# Editing a minibinder against a *Solimonas* nucleoside diphosphate kinase regulator

Target sequence: MTARGIASCRSNSGNTAMDHPLQSPPLLIEESMESVLRRIAERSLGQAPEVAQRLLEEIDRAELVADGQMPEDVVAIGSSVTYRDESGGTTQGIGIVMPAEADPARRRVSVMTPVGAALIGLRKGQRIACEIAGRDTVLTVLDVGRGS

Starting binder: SEKLKALIRLFLRLFEKYLKSKGIVKAKFRIGGNLYVLELDKKKKQMSLFSNIYGPVSISLDKESPEYEVVEFLEELIDLGFIDVSDVDIEEEN

The predicted pose of the binder on its target:
């Protein structure tokens, strides 16, 4: 158990019953990126509290990976991700970026959006329950690449 | 409202282009300072809205009456606050 040994206790205090089958898949975050993500989420608590709180909880439960040891198929800031939204059967390809780098015309999606936050730390084949546009859904990571 | 009617006309105009398309149809528009990109993909039969605040939301157009889905999508996005039609102008971009 890492310094984040409170993850199992957290599942008893939240609204976890609705998320039980798919909640809390294993997440990987690079050590240097943890503080960056935490600062971004904390700055967003006033404007996007639900996304920010979800991301902070995910950071707290994540397994930290030494810089340079992150597998290439893990979603991080800078990743290109193809995913499926299982509720509607839709598929999307996006780039995950810092909030200031969001660009809808180039499909560059801020980590501080419902989709961006839900995908961080997942690997190809993993699924996560989340809420998008007021509806519960499951996102399945189909492919992860770098850069573009 | 008049702004809502303008957005409905934009969405439906793009849907008409989508019906004749073999690929992807896009429109960019701003409401206030926020950029939105509406994308309709013929191969996937899918409509997506991208924004710099909320990220992508998508619906399937592979339905009996897809024109109804387009209008319902817009109305839901407004009801959920993904699009705020109270702002001043809708500016369609090339």
């Amino acid at each position: 158990m890492t310094a984040r040994g409170i993850a199992s206790c957290r599942s008893n205090s939240g609204n976890t019953a609705m998320d039980h089958p798919l909640q809390s898949p294993p997440l990987l975050i690079e050590e240097s990126m943890e503080s960056v993500l935490r600062r971004i989420a904390e700055r967003s608590l006033g404007q996007a509290p639900e996304v920010a709180q979800r991301l902070l909880e995910e950071i707290d439960r994540a397994e930290l990976v030494a810089d340079g040891q992150m597998p290439e198929d893990v979603v991080a800031i800078g990743s290109s991700v193809t995913y499926r939204d299982e509720s509607g059967g839709t598929t999307q390809g996006i780039g995950i970026v810092m909030p200031a780098e969001a660009d809808p015309a180039r499909r560059r999606v801020s980590v501080m959006t419902p989709v961006g936050a839900a995908l961080i730390g997942l690997r190809k084949g993993q699924r996560i329950a989340c809420e998008i546009a007021g509806r519960d859904t499951v996102l399945t990571v189909l492919d992860v690449g770098r850069g573009s | 409202s008049e702004k809502l009617k303008a957005l409905i006309r934009l969405f439906l105009r793009l849907f008409e282009k989508y019906l004749k398309s073999k690929g992807i149809v896009k429109a960019k528009f701003r409401i206030g300072g926020n950029l939105y990109v509406l994308e309709l993909d013929k191969k996937k039969k899918q409509m997506s809205l991208f924004s710099n605040i909320y990220g992508p939301v998508s619906i399937s157009l592979d339905k009996e009456s897809p024109e109804y889905e387009v209008v319902e999508f817009l109305e839901e996005l407004i009801d959920l606050g993904f699009i705020d039609v109270s702002d001043v102008d809708i500016e369609e971009e090339n």

Every structure and outcome here is a computed prediction, with no binding measured.

## Trial 1: E76R

What happens when Glu76, in the binder's second helix, becomes arginine? The design ranks higher and becomes the reference for subsequent swaps. Glu76 forms a salt bridge with the target's Arg135. Arg76 instead packs against that residue and hydrogen-bonds to the backbone of target Ala133, which apparently outweighs bringing like charges together.

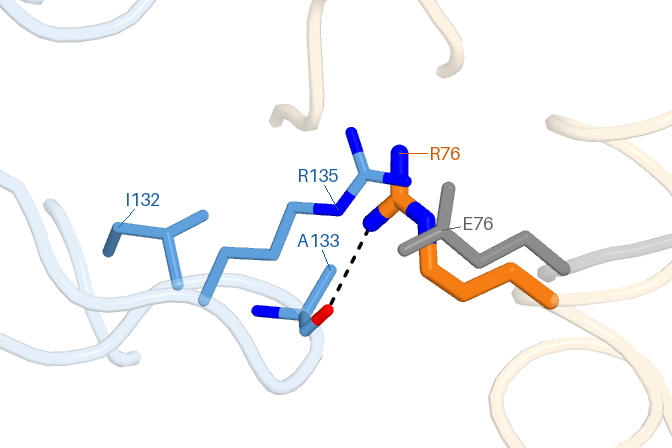
E76R near target Ile132, Ala133 and Arg135, with the old side chain gray, the new one orange and target residues blue. Each close-up shows one of several predicted models, with close polar atoms joined by dashes; the text counts only contacts that most of the models share.

## Trial 2: F50Q

Can glutamine replace Phe50 in the binder's third strand? The swap ranks far lower and is discarded. The phenyl ring lies against target Gln92, Pro104 and Arg107, whereas the glutamine variant cannot be docked with confidence. A flexible, polar side chain probably lacks the broad packing surface needed here.

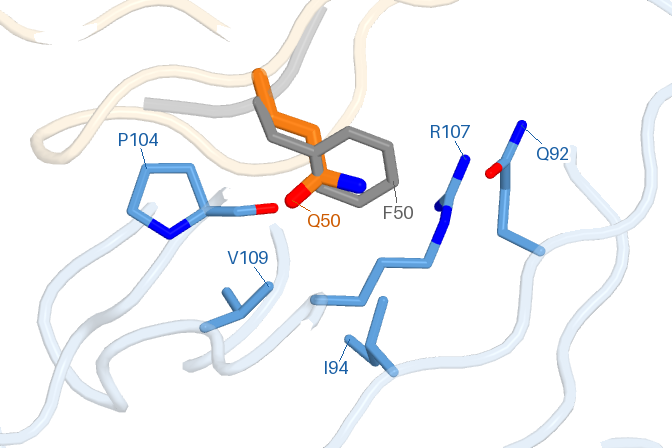
F50Q with target Gln92, Ile94, Pro104, Arg107 and Val109.

## Trial 3: N52Q

How does lengthening the binder's loop residue Asn52 to glutamine fare? It ranks higher, so Gln52 joins Arg76 in the reference. Both amides rest on target Pro104. The extra methylene may improve the fit, but no new contact accounts for the gain.

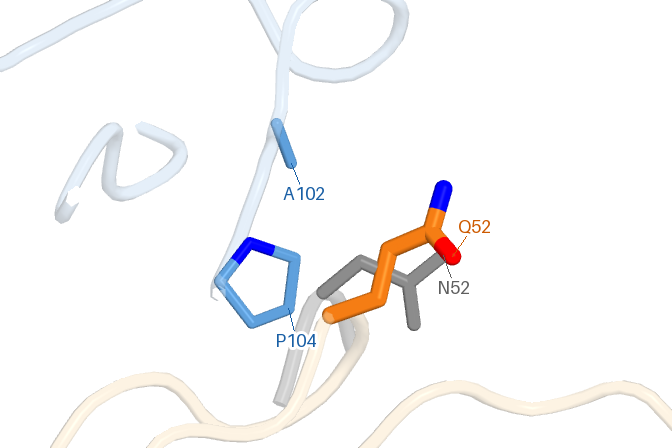
N52Q beside target Ala102 and Pro104.

## Trial 4: P56L

What if Pro56, in the binder's fourth strand, becomes leucine? The result ranks lower, and proline stays. Its ring packs on target Val109 and Val115, while leucine meets target Gln92 instead. Binder Ser58 gains a hydrogen bond to target Thr90, but binder Val37 and Phe50 lose contact with target Ala105 and Gln92, respectively. Compact proline seems to fit the hydrophobic patch better.

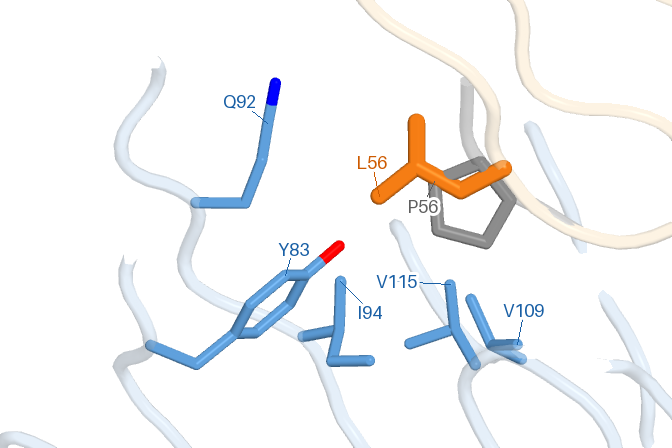
P56L among target Tyr83, Gln92, Ile94, Val109 and Val115.

## Trial 5: L35G

Does the binder's second strand tolerate glycine in place of Leu35? Glycine ranks lower and is dropped. Leucine sits against target Pro104, which glycine only grazes. Removing the side chain may cost hydrophobic bulk and also loosen the strand, since glycine is a poor sheet former.

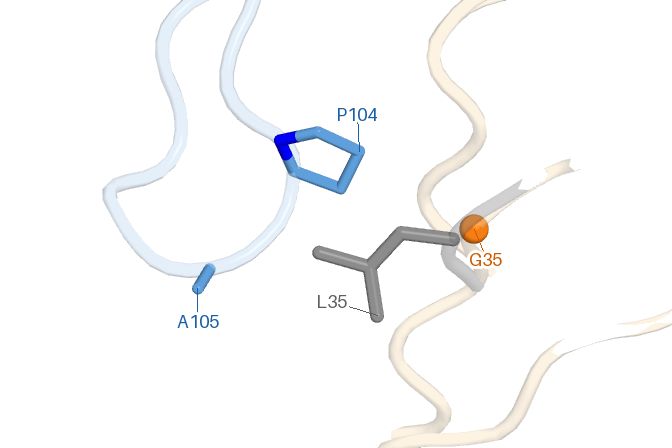
L35G next to target Pro104 and Ala105.

## Trial 6: Q52H

How does histidine compare with the binder's Gln52? The two rank about equally, so the reference keeps glutamine. Histidine retains the contact with target Pro104 and also reaches target Ala102, to no evident benefit. Both are larger than asparagine, suggesting that reach matters more than exact shape.

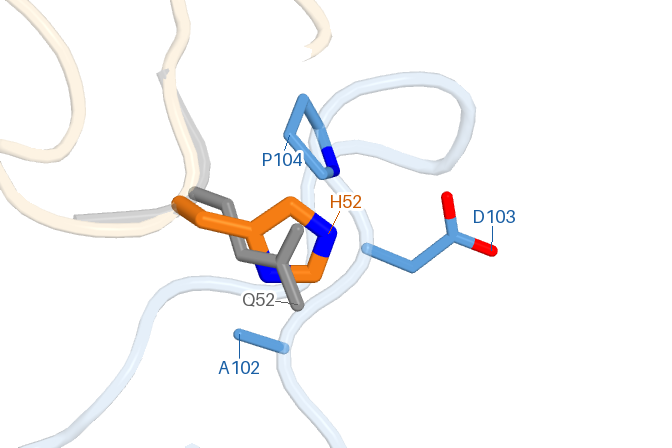
Q52H with target Ala102, Asp103 and Pro104.

## Trial 7: L35I

What about isoleucine for the binder's Leu35? The ranking hardly moves, and leucine remains. Isoleucine only brushes target Pro104, so leucine's closer packing cannot by itself explain the glycine result. A hydrophobic side chain that supports the strand may be what counts.

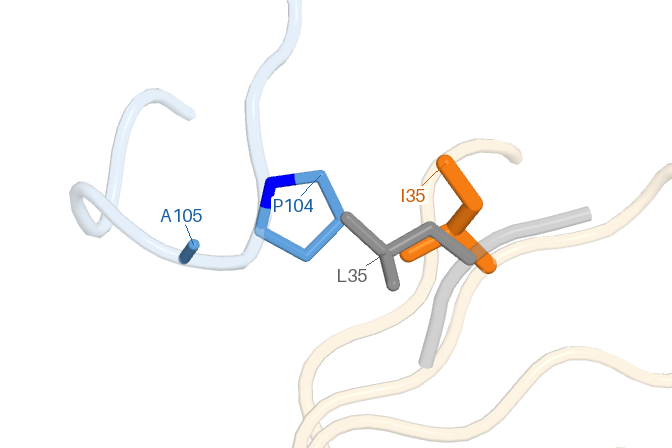
L35I beside target Pro104 and Ala105.

## Trial 8: Y54S

What follows from shrinking the binder's loop residue Tyr54 to serine? The design ranks lower, so tyrosine is retained. Tyr54 lightly touches target Thr113 and Pro114, and serine skims only Thr113. Such faint contacts explain little; the ring may help shape the binder's own loop.

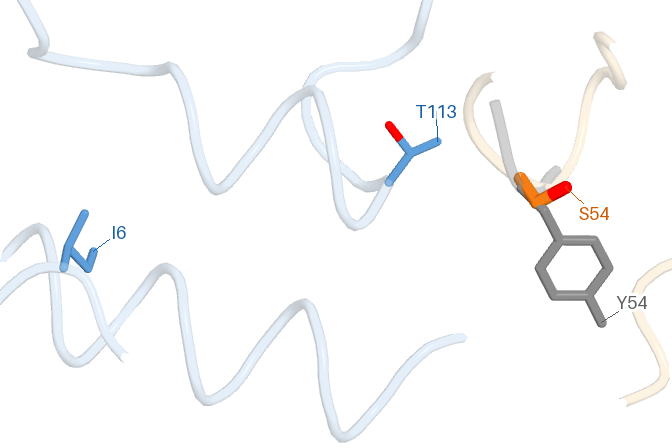
Y54S with target Ile6 and Thr113.

## Trial 9: K26Y

Does tyrosine in place of Lys26, in the binder's first strand, make a difference? The rank is essentially unchanged, and the swap is not kept. Lysine only grazes target Ala105 and tyrosine makes no lasting contact, as expected of a position on the interface's fringe.

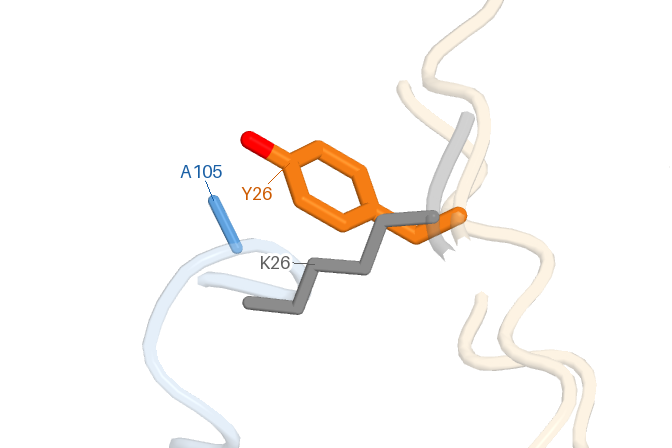
K26Y near target Ala105.

## Trial 10: S48V

What happens when Ser48, in the binder's third strand, becomes valine? It ranks level with the reference, which keeps serine. A hydrogen bond to target Gln92 gives way to packing on that residue.

Elsewhere, binder Val57 and Ser60 pick up target Ile132 and Gly88, respectively, and binder Ser58 shifts its hydrogen bond from target Gln92 to Thr90. Binder Phe50 loses target Gln92, and binder Glu72 loses a salt bridge with target Arg135. The gains and losses appear to cancel.

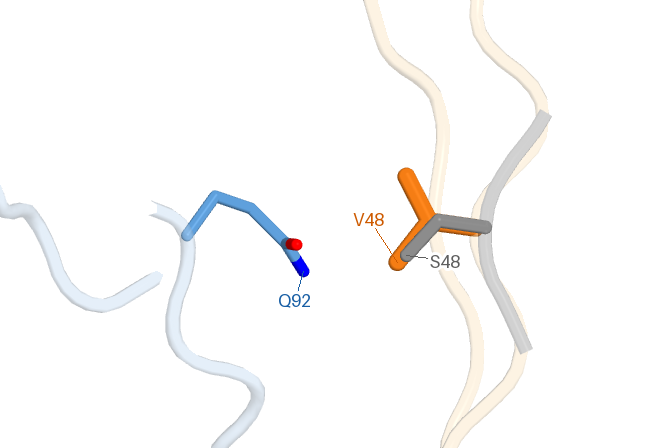
S48V beside target Gln92.

## Trial 11: L80S

How does serine fare in place of Leu80, in the binder's second helix? This swap ranks higher and enters the reference. Both residues pack on target Ala133. With serine, binder Val57 shifts from target Ala133 to Ile132, and binder Arg76 adds a hydrogen bond to the backbone of that isoleucine. The smaller side chain may let the helix settle against this part of the target.

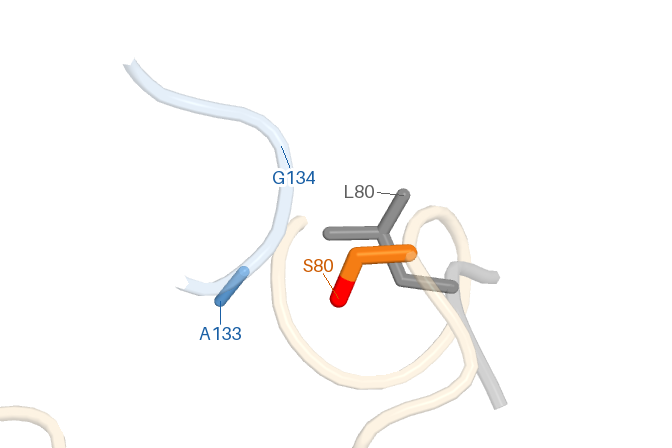
L80S with target Ala133 and Gly134.

## Trial 12: E39D

Can the shorter aspartate stand in for Glu39 in the binder's second strand? It ranks about the same, and glutamate stays. Either carboxylate forms a salt bridge with target Arg107, whose long, flexible side chain can presumably absorb the difference.

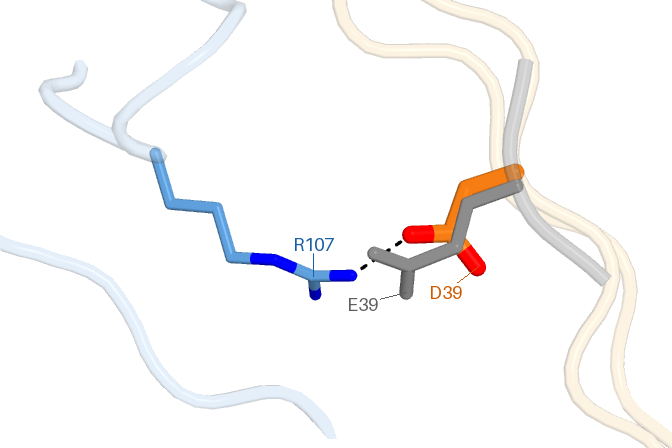
E39D beside target Arg107.

## Trial 13: F50Y

What does adding a hydroxyl to the binder's Phe50 do? Tyrosine ranks on a par with phenylalanine, leaving the reference unchanged. It still packs on target Pro104 and Arg107, though no longer on Gln92. Set beside the glutamine result, this points to the aromatic ring as the key feature.

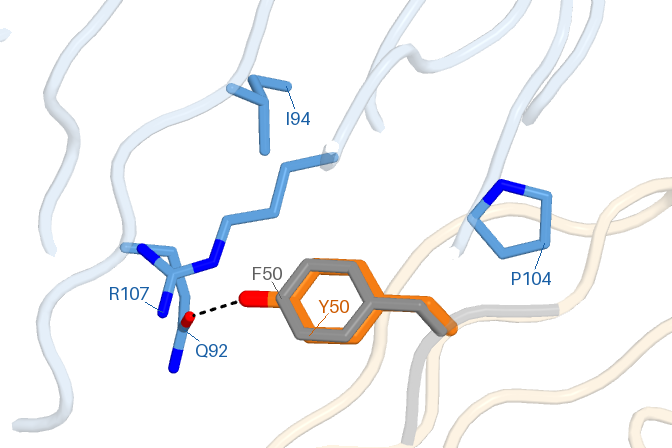
F50Y among target Gln92, Ile94, Pro104 and Arg107.

## Trial 14: Y54V

Can valine substitute for the binder's Tyr54? The variant ranks lower and is set aside. Valine keeps the faint contacts with target Thr113 and Pro114. Binder Phe82 gains packing on target Ile132, while binder Arg76 loses its hydrogen bond to that residue's backbone. Since serine also ranks lower, tyrosine's size or ring may help position the binder.

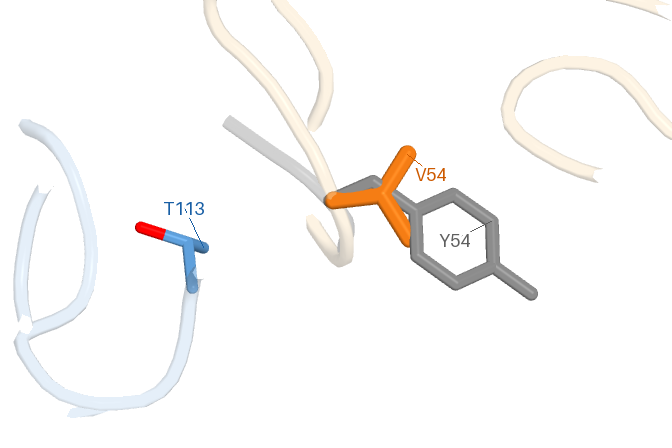
Y54V near target Thr113.

## Trial 15: E39Y

What if the binder's Glu39 becomes an uncharged tyrosine? The ranking holds steady, and the swap is not adopted. Tyrosine gives up the salt bridge with target Arg107 but packs against it and hydrogen-bonds to the backbone of target Pro104 and Ala105. Binder Phe50 also gains target Ile94 and Val109. These contacts seem to compensate for the lost charge pair.

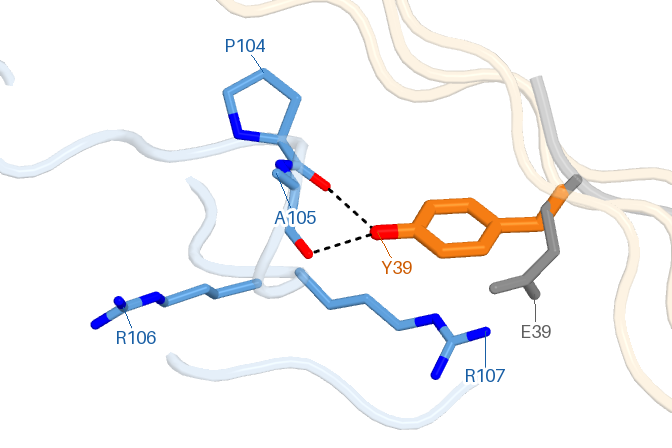
E39Y with target Pro104, Ala105, Arg106 and Arg107.

## Trial 16: I53K

Does it matter if the binder's loop residue Ile53 becomes lysine? The two rank much alike, so isoleucine remains. Each makes only glancing contact with target Met112 and Thr113, probably leaving the added charge in solvent.

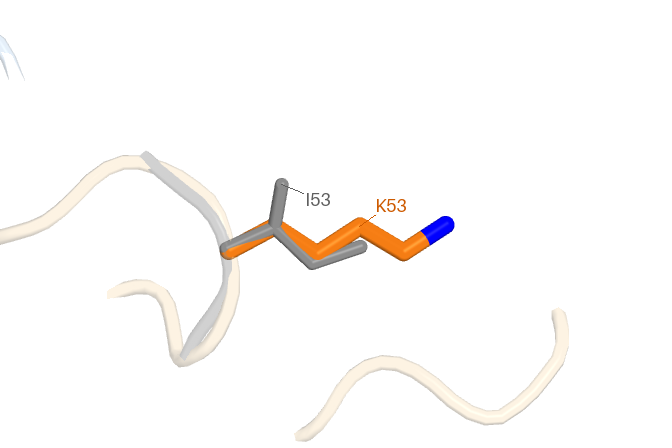
I53K, with no target residue near enough to draw.

## The resulting design

The best design carries N52Q, E76R and L80S. It ranks far higher than the starting binder, and its interface is predicted with confidence.

Final binder: SEKLKALIRLFLRLFEKYLKSKGIVKAKFRIGGNLYVLELDKKKKQMSLFSQIYGPVSISLDKESPEYEVVEFLERLIDSGFIDVSDVDIEEEN

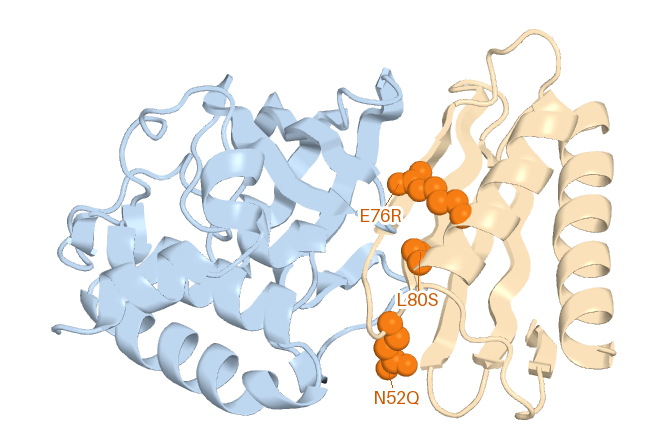
The final complex, with the target pale blue, the binder pale orange and the changed side chains as orange spheres.

## What this target wants from a binder

The predictions favor an aromatic ring at binder position 50, against target Pro104 and Arg107. Nearby, they favor leucine or isoleucine at binder position 35, glutamine or histidine at 52, tyrosine at 54, and proline at 56 to cover target Val109 and Val115.

Along the target's Ile132 to Arg135 stretch, the models prefer arginine at binder position 76, bonding to the backbone, and a small serine at 80. Binder Lys44 and Gln46 also hydrogen-bond to the backbone of target Thr91, though neither is tested.

Binder position 39 accepts either acid or tyrosine opposite target Arg107, position 48 takes serine or valine, and positions 26 and 53 tolerate the swaps tried. The predictions disfavor glycine at 35, leucine at 56, small residues at 54 and, above all, replacing the ring at 50 with glutamine.